Designing a nanobody against a HicA-like toxin

The target is the HicA-like toxin of a HicAB toxin-antitoxin system from Hyphomicrobiales.

Target sequence: MNHHQRKILHAIFAHPVNANLEMKDVSAVFNGLGAETDVRTKNRVGVKLHGKETTLHLANHTLSRAEVIEVRKFLEACGVTVGAFPA

Starting nanobody, numbered sequentially along the chain: QVQLQESGGGLVQAGGSLRLSCAASERLSDFGGVGWFRQGPGKEREFAAAIVWKTGRTYYADSVKGRFTISRDNDKNTVYLQMNSLKPDDTAVYYCAAPLFWSRSLYYEPSLYVYWGQGTQVTVSS

Structure prediction before any mutation:
Amino acid sequence: MNHHQRKILHAIFAHPVNANLEMKDVSAVFNGLGAETDVRTKNRVGVKLHGKETTLHLANHTLSRAEVIEVRKFLEACGVTVGAFPA
Amino acid sequence: QVQLQESGGGLVQAGGSLRLSCAASERLSDFGGVGWFRQGPGKEREFAAAIVWKTGRTYYADSVKGRFTISRDNDKNTVYLQMNSLKPDDTAVYYCAAPLFWSRSLYYEPSLYVYWGQGTQVTVSS
């Protein structure tokens, strides 16, 4: 992961929930982690990472609180930690 | 804002070659890939080629397969479209584009792509 991608990863895990994350930031982090994405329908992004798969419901240019939490929960399920990618 | 810029268009005789370039204001590695589309006179925009950034996997429309080659240069943050054996039917404005997320099933659809260049004209004369 590059420095920009690592900063976004930390922002995804921030408390309180970061209100300034954008959909392109999620794309950058997923690509930096080597996630495989597959858009199938509007607002539904299939994602595969570290042997885990899910469909994320990402509809907004700037992520809602629920969307950030959905992304965070998937990354946690994949074993992704901010400590593995120091900012 | 993410900005894409095509270059390398021009006038060429049938049978000739051109190489198009697509440069971006942000790292292309932050996106899943790059697609090339073209729009000929009086026609709708159609898919030509695409590349997955990380893996280098490529896709081609049947009409260009064997004649066009898409490639990437990570160090230059640039995608290329090498066009050989050009025909008059290849005359079009060529656009590079980037999706927000990649799709194995929708890579040929313009609607997958959210960032577009301004286009570069390719004219193939007989």

All structures and binding changes here are computed predictions, and none has been checked by measurement.

Is the variant with Asp30Asn in CDR1 and Lys54Asn in CDR2 a stronger or weaker binder than the starting design? Stronger, by prediction. The nanobody's Asn30 keeps the contacts of the aspartate, including a hydrogen bond to the target's Gln5. Lys54 only grazed the target's Gly34, whereas the shorter Asn54 rests against target Asn31 and hydrogen bonds to the backbone of Asn31 and Ala35. Those bonds are a plausible source of the gain, though both substitutions arrive together. This variant becomes the reference, the design to beat.

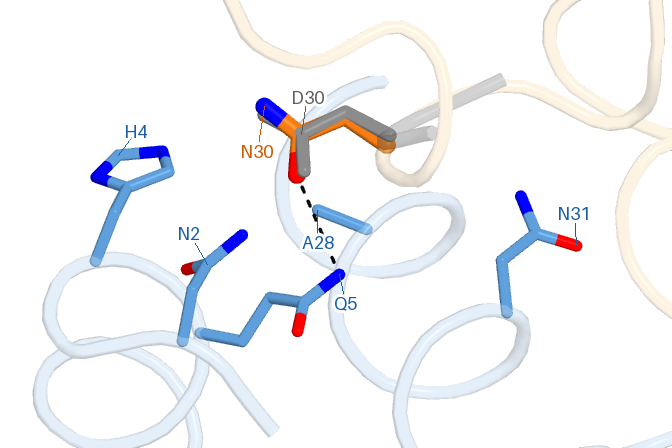
Asp30Asn near the target's Gln5, Ala28 and Asn31, with the old side chain gray, the new one orange and target residues blue. Here and below, any dashes link polar atoms that lie close in one sampled model; the text counts only contacts that most of the models share.

What's the verdict on Arg57Lys in CDR2? Neutral, with predicted binding unchanged. Neither side chain makes a lasting contact with the target, and the swap preserves the positive charge. The reference stays.

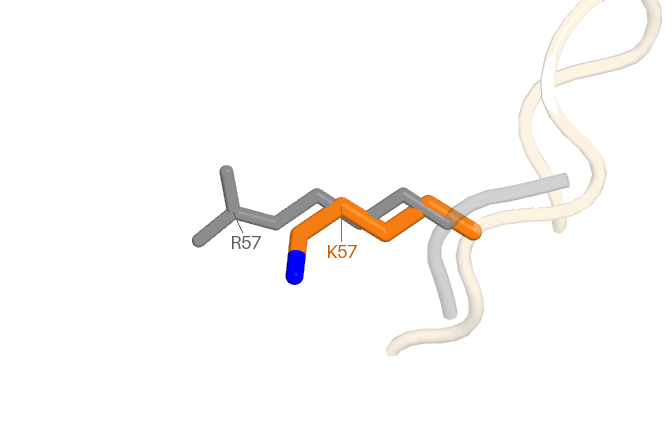
Arg57Lys, with no target residue close enough to draw.

Would Phe31Tyr and Gly32Leu in CDR1, with Ser103Asn in CDR3, strengthen the nanobody's grip? No, the predicted grip is far weaker, and the complex cannot be modelled with confidence. In the reference, Phe31 and Gly32 lie by the target's Asn31, and Ser103 hydrogen bonds to the backbone of target Val39. All three replacements are larger, so crowding is possible, but there are no reliable new contacts to judge by.

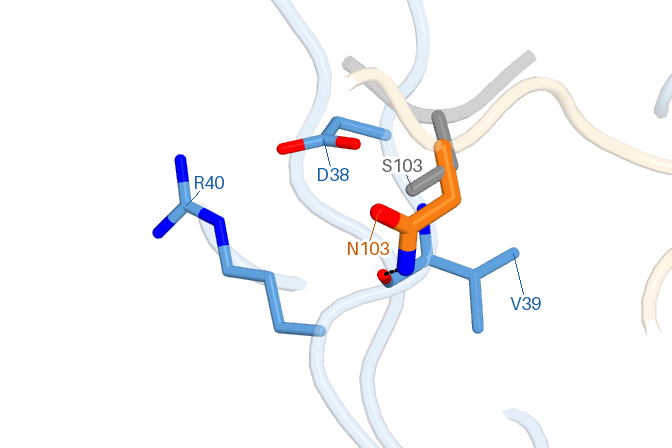
Ser103Asn beside the target's Asp38, Val39 and Arg40.

Is a variant combining Phe31Lys, Asn54Thr and Thr55Ala stronger or weaker than the reference? It is predicted to be weaker. Lys31 loses the backbone hydrogen bond that Phe31 made to target Asn31, and Thr54 keeps none of the asparagine's contacts, perhaps because it reaches less far. Position 55 stays off the target. The nanobody's Asn30 also lets go of target Gln5, so the polar contacts thin out across both CDR1 and CDR2.

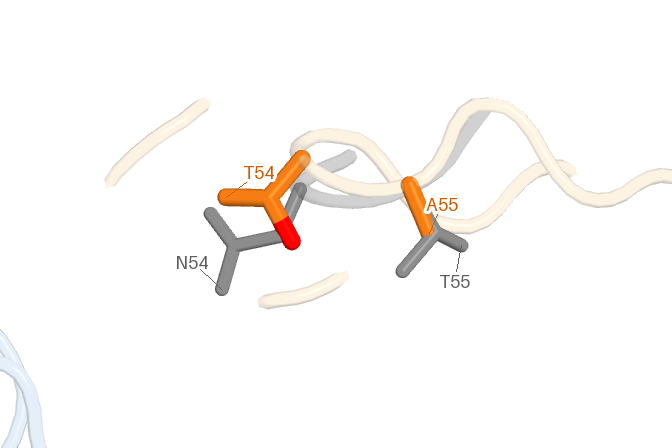
Asn54Thr and Thr55Ala, with the old binder laid onto the new pose and no target residue close enough to draw.

What's the verdict on Phe31Tyr together with Ser105Glu and Tyr115Phe in CDR3? Unfavourable, with weaker predicted binding. Tyr31 keeps the backbone bond to target Asn31, but the nanobody's Asn54 loses its bond to that residue. Phe115 gives up a faint contact with target Lys24. Glu105, like the serine before it, brushes target Asp38, and the two negative charges may repel, though no single substitution can be blamed.

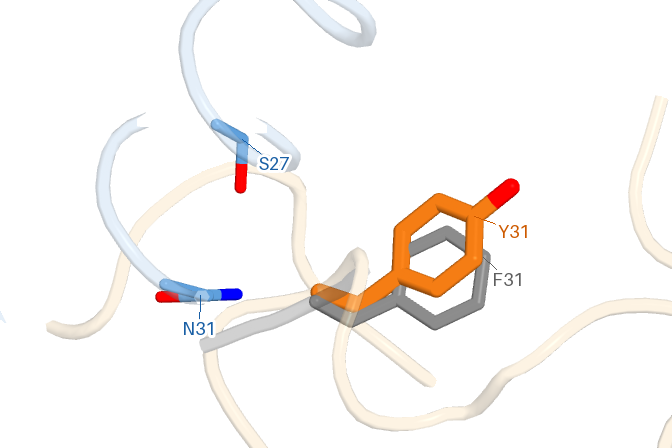
Phe31Tyr beside the target's Ser27 and Asn31.

Would Thr55Arg in CDR2 and Leu106Arg in CDR3 tighten the hold? No, modelled binding stays roughly where it was. Thr55 had no contact, while Arg55 forms a salt bridge with the target's Glu36 and a hydrogen bond to the backbone of Gly34. Meanwhile, Leu106 lay against target Val39, and Arg106 only skims Val39 and Arg40. A gain and a loss may cancel, or both may matter little. Neither substitution is kept.

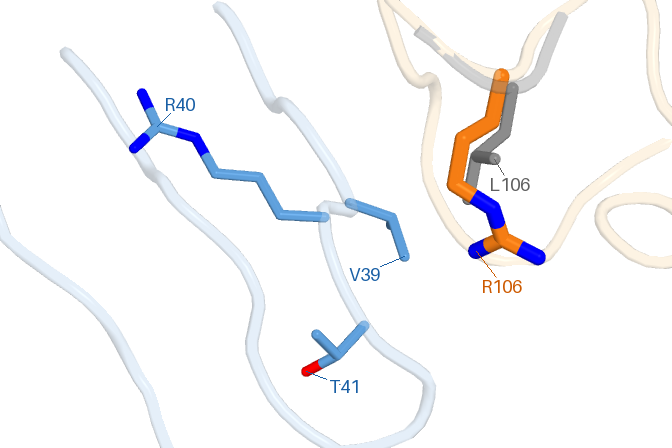
Leu106Arg near the target's Val39, Arg40 and Thr41.

Is the Glu109Ser variant, altered in CDR3, a stronger or weaker binder than the reference? Neither, as it is predicted to be about on par. Position 109 stays clear of the target with either residue, so its charge appears dispensable. The reference is unchanged.

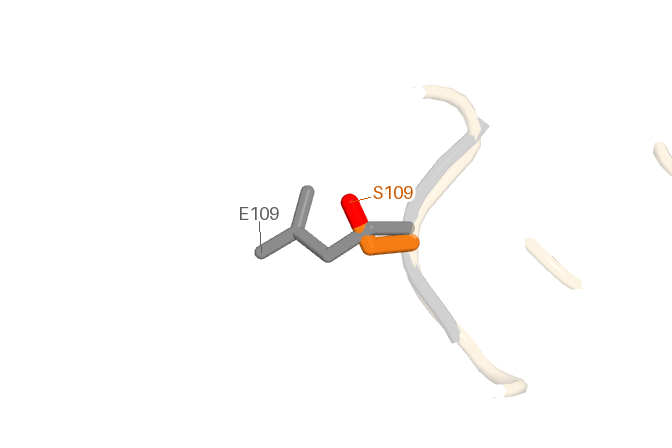
Glu109Ser, with no target residue near enough to show.

What's the verdict on Asn30Asp, which restores the starting residue? Neutral, with no change in computed binding. Asp30 still sits against target Ala28 and keeps a backbone bond to Ser27, although its bonds to Gln5 and Asn31 disappear. This variant differs from the start only by Lys54Asn, which suggests that Asn54 supplied most of the first gain. The reference keeps Asn30.

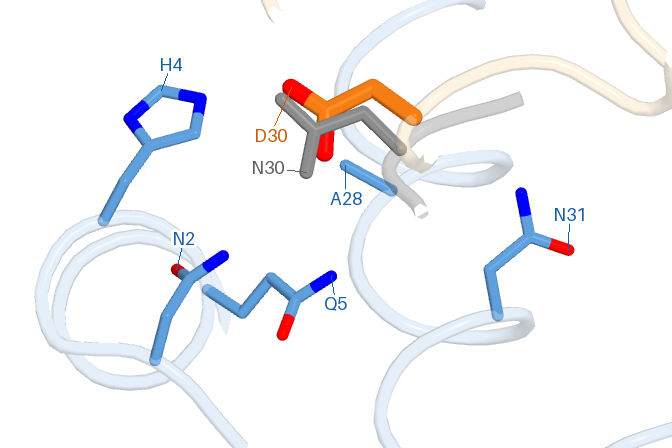
Asn30Asp among the target's Asn2, His4, Gln5, Ala28 and Asn31.

Would Asn54His, Ser103Gln and Leu106Glu together strengthen the grip? No, they are predicted to weaken it greatly. His54 leans on target Gly34 without the asparagine's hydrogen bonds. Gln103 retains the serine's contacts with target Val39, but Glu106 loses the leucine's. The nanobody's Phe101 also slips off Val39, and its Trp102 loses a backbone-to-backbone bond there. That bond pairs CDR3 with a strand of the target, so the loop's seating seems disturbed along with CDR2.

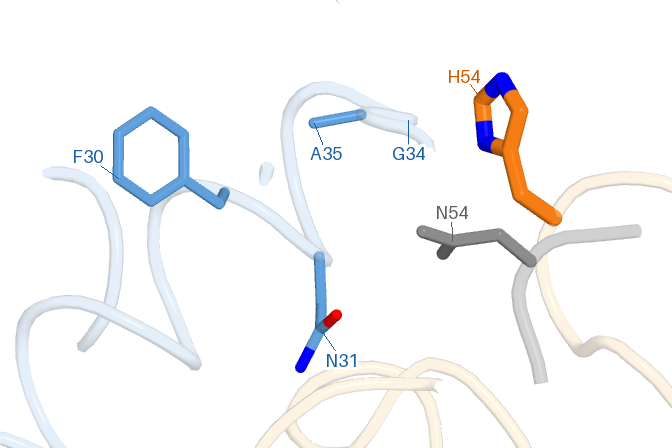
Asn54His beside the target's Phe30, Asn31, Gly34 and Ala35.

Is the variant with Ser29Thr, Asn54Arg and Leu100Gly stronger or weaker than the reference? Much weaker, according to the prediction. Thr29 in CDR1 drops the backbone bond to target Gln5, and Arg54 finds no stable partner. In CDR3, Leu100 covered Met23 and Lys24 on a target helix, whereas Gly100 keeps only the backbone bond to Ser27. Glycine removes that hydrophobic cover and may loosen the loop, but its share of the loss is unknown.

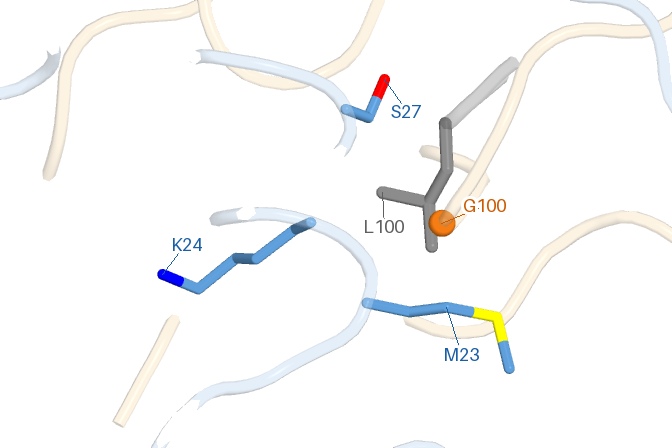
Leu100Gly facing the target's Met23, Lys24 and Ser27.

What's the verdict on Ser29Gly with Gly32Leu? Unfavourable, as modelled binding falls. Position 29 trades its backbone bond to target Gln5 for one to Asn31. Leu32 presses against target Asn31 and Thr37, where the glycine hardly made contact, while the nanobody's Asn30 and Asn54 both lose hydrogen bonds to Asn31. The added bulk may displace polar contacts worth more than the new packing.

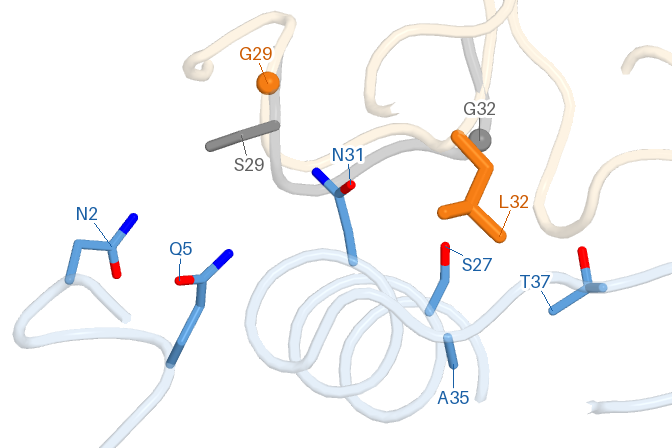
Gly32Leu and Ser29Gly, with target residues including Gln5, Asn31 and Thr37.

Would Val34Ile in CDR1, combined with Arg57Lys and Leu106Arg, strengthen the hold? Yes, predicted binding improves. Positions 34 and 57 stay off the target, and Arg106 again swaps the leucine's packing for a light touch on target Val39 and Arg40. Elsewhere, the nanobody's Phe101 reaches target Leu58 and its Ser103 bonds to Asp38, but both contacts also appeared with the neutral Glu109Ser, so they explain little. Ile34 might improve packing within the nanobody, though it is never tried alone. All three substitutions enter the new reference.

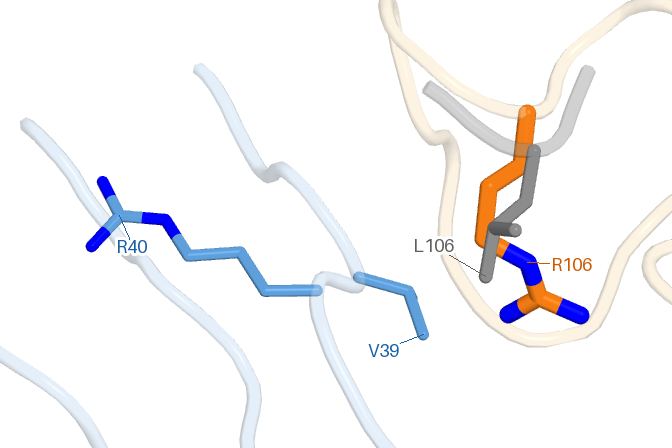
Leu106Arg beside the target's Val39 and Arg40.

Is a variant carrying Phe101Gln, Ser105Gly and Tyr115Trp stronger or weaker than this reference? It is computed to be far weaker. The Phe101 ring lay between helix and strands, against the target's Met23, Ser27, Phe30, Thr37, Val39, Val45 and Leu58. Gln101 hydrogen bonds to Ser27 but otherwise reaches only Val39 and Val45. Gly105 still just grazes target Asp38, and Trp115 gains packing on Lys24. Putting a polar amide in a largely hydrophobic pocket is the likeliest cause, although the other substitutions may contribute.

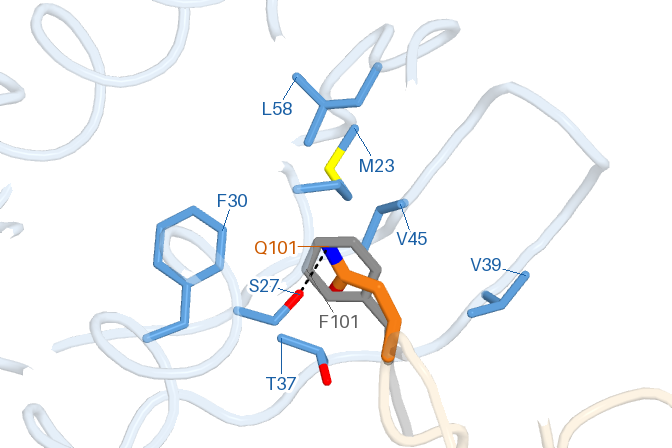
Phe101Gln amid the target's Met23, Ser27, Phe30, Thr37, Val39, Val45 and Leu58.

What's the verdict on Arg106Asp? Unfavourable, with binding expected to weaken. Asp106 loses the arginine's slight contacts with target Val39 and Arg40, and the nanobody's Ser103 loses its bond to target Asp38. An acid might seem a good match for Arg40, but no salt bridge forms. Repulsion from Asp38 is one possibility, consistent with Glu106 also leaving the surface. The reference keeps Arg106.

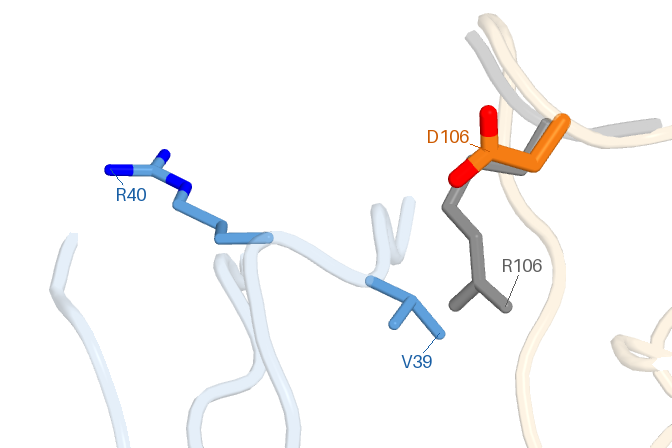
Arg106Asp near the target's Val39 and Arg40.

Would Phe31Asn strengthen the grip? No, the predicted grip becomes far weaker. Phe31 only brushes target Asn31 in the reference, and its replacement only brushes that residue and Ser27, so direct contacts don't explain such a large drop. However, the nanobody's Asn30 loses a hydrogen bond to target Asn2, and its Asn54 loses one to the backbone of target Asn31. The phenyl ring may hold the neighbouring loops in shape, which would fit the poor showing of the variants containing Lys31 or Tyr31.

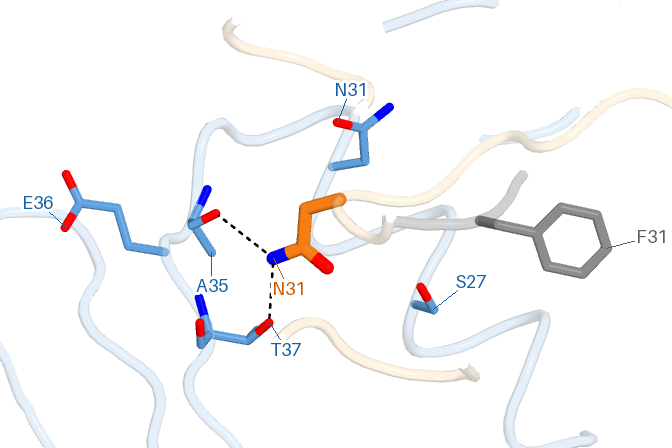
Phe31Asn near the target's Ser27, Asn31, Ala35, Glu36 and Thr37, with the old binder laid onto the new pose.

Is the Pro99Leu variant a stronger or weaker binder than the reference? Stronger, the prediction says. Neither residue has a persistent target contact, and the only change noted is the loss of the bond from the nanobody's Ser103 to target Asp38, so contacts don't account for the gain. Proline restricts the backbone, and replacing it in CDR3 may let the adjacent Leu100 and Phe101 settle better. This substitution is kept.

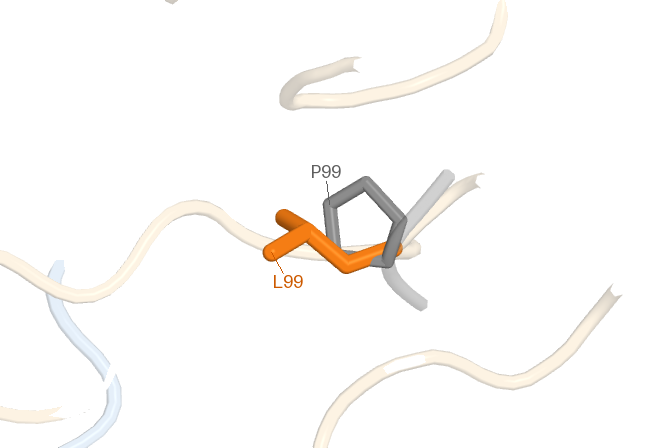
Pro99Leu, with no target residue within drawing range.

That variant is the best design overall, carrying Asp30Asn, Val34Ile, Lys54Asn, Arg57Lys, Pro99Leu and Leu106Arg. It is predicted to bind far better than the start, with a confidently modelled interface.

Final sequence: QVQLQESGGGLVQAGGSLRLSCAASERLSNFGGIGWFRQGPGKEREFAAAIVWNTGKTYYADSVKGRFTISRDNDKNTVYLQMNSLKPDDTAVYYCAALLFWSRSRYYEPSLYVYWGQGTQVTVSS

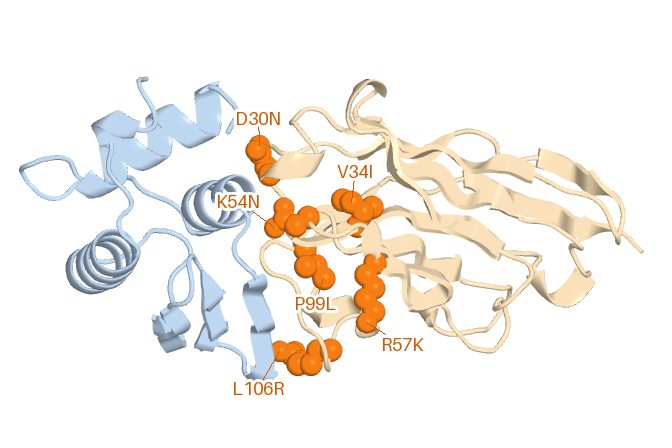
The final complex, with the target pale blue, the binder pale orange and side chains that differ from the start as orange spheres.

Against this target, the predictions favor an interface built on CDR3. The nanobody's Phe101 supplies a large hydrophobic ring for the pocket around target Phe30, Val39, Val45 and Leu58, and Leu100 covers Met23 and Lys24 beside it. Trp102 pairs with the target strand through its backbone, the small Ser103 bonds to the backbone of Val39, Arg104 forms a salt bridge with Asp38, and Leu112 rests on Val39. Of these, Trp102, Arg104 and Leu112 were never varied.

Around that core, the predictions favor asparagine at nanobody position 54, where it can bond to the target backbone, and accept either asparagine or aspartate at 30. Residues with little direct contact matter too, with phenylalanine preferred at 31 and leucine over proline at 99. The clearest things to avoid are asparagine at 31 and aspartate at 106. On the less certain evidence of combined substitutions, the predictions also argue against a polar residue at 101, glycine at 100, extra bulk at 32 or 103, and glutamate at 105 or 106.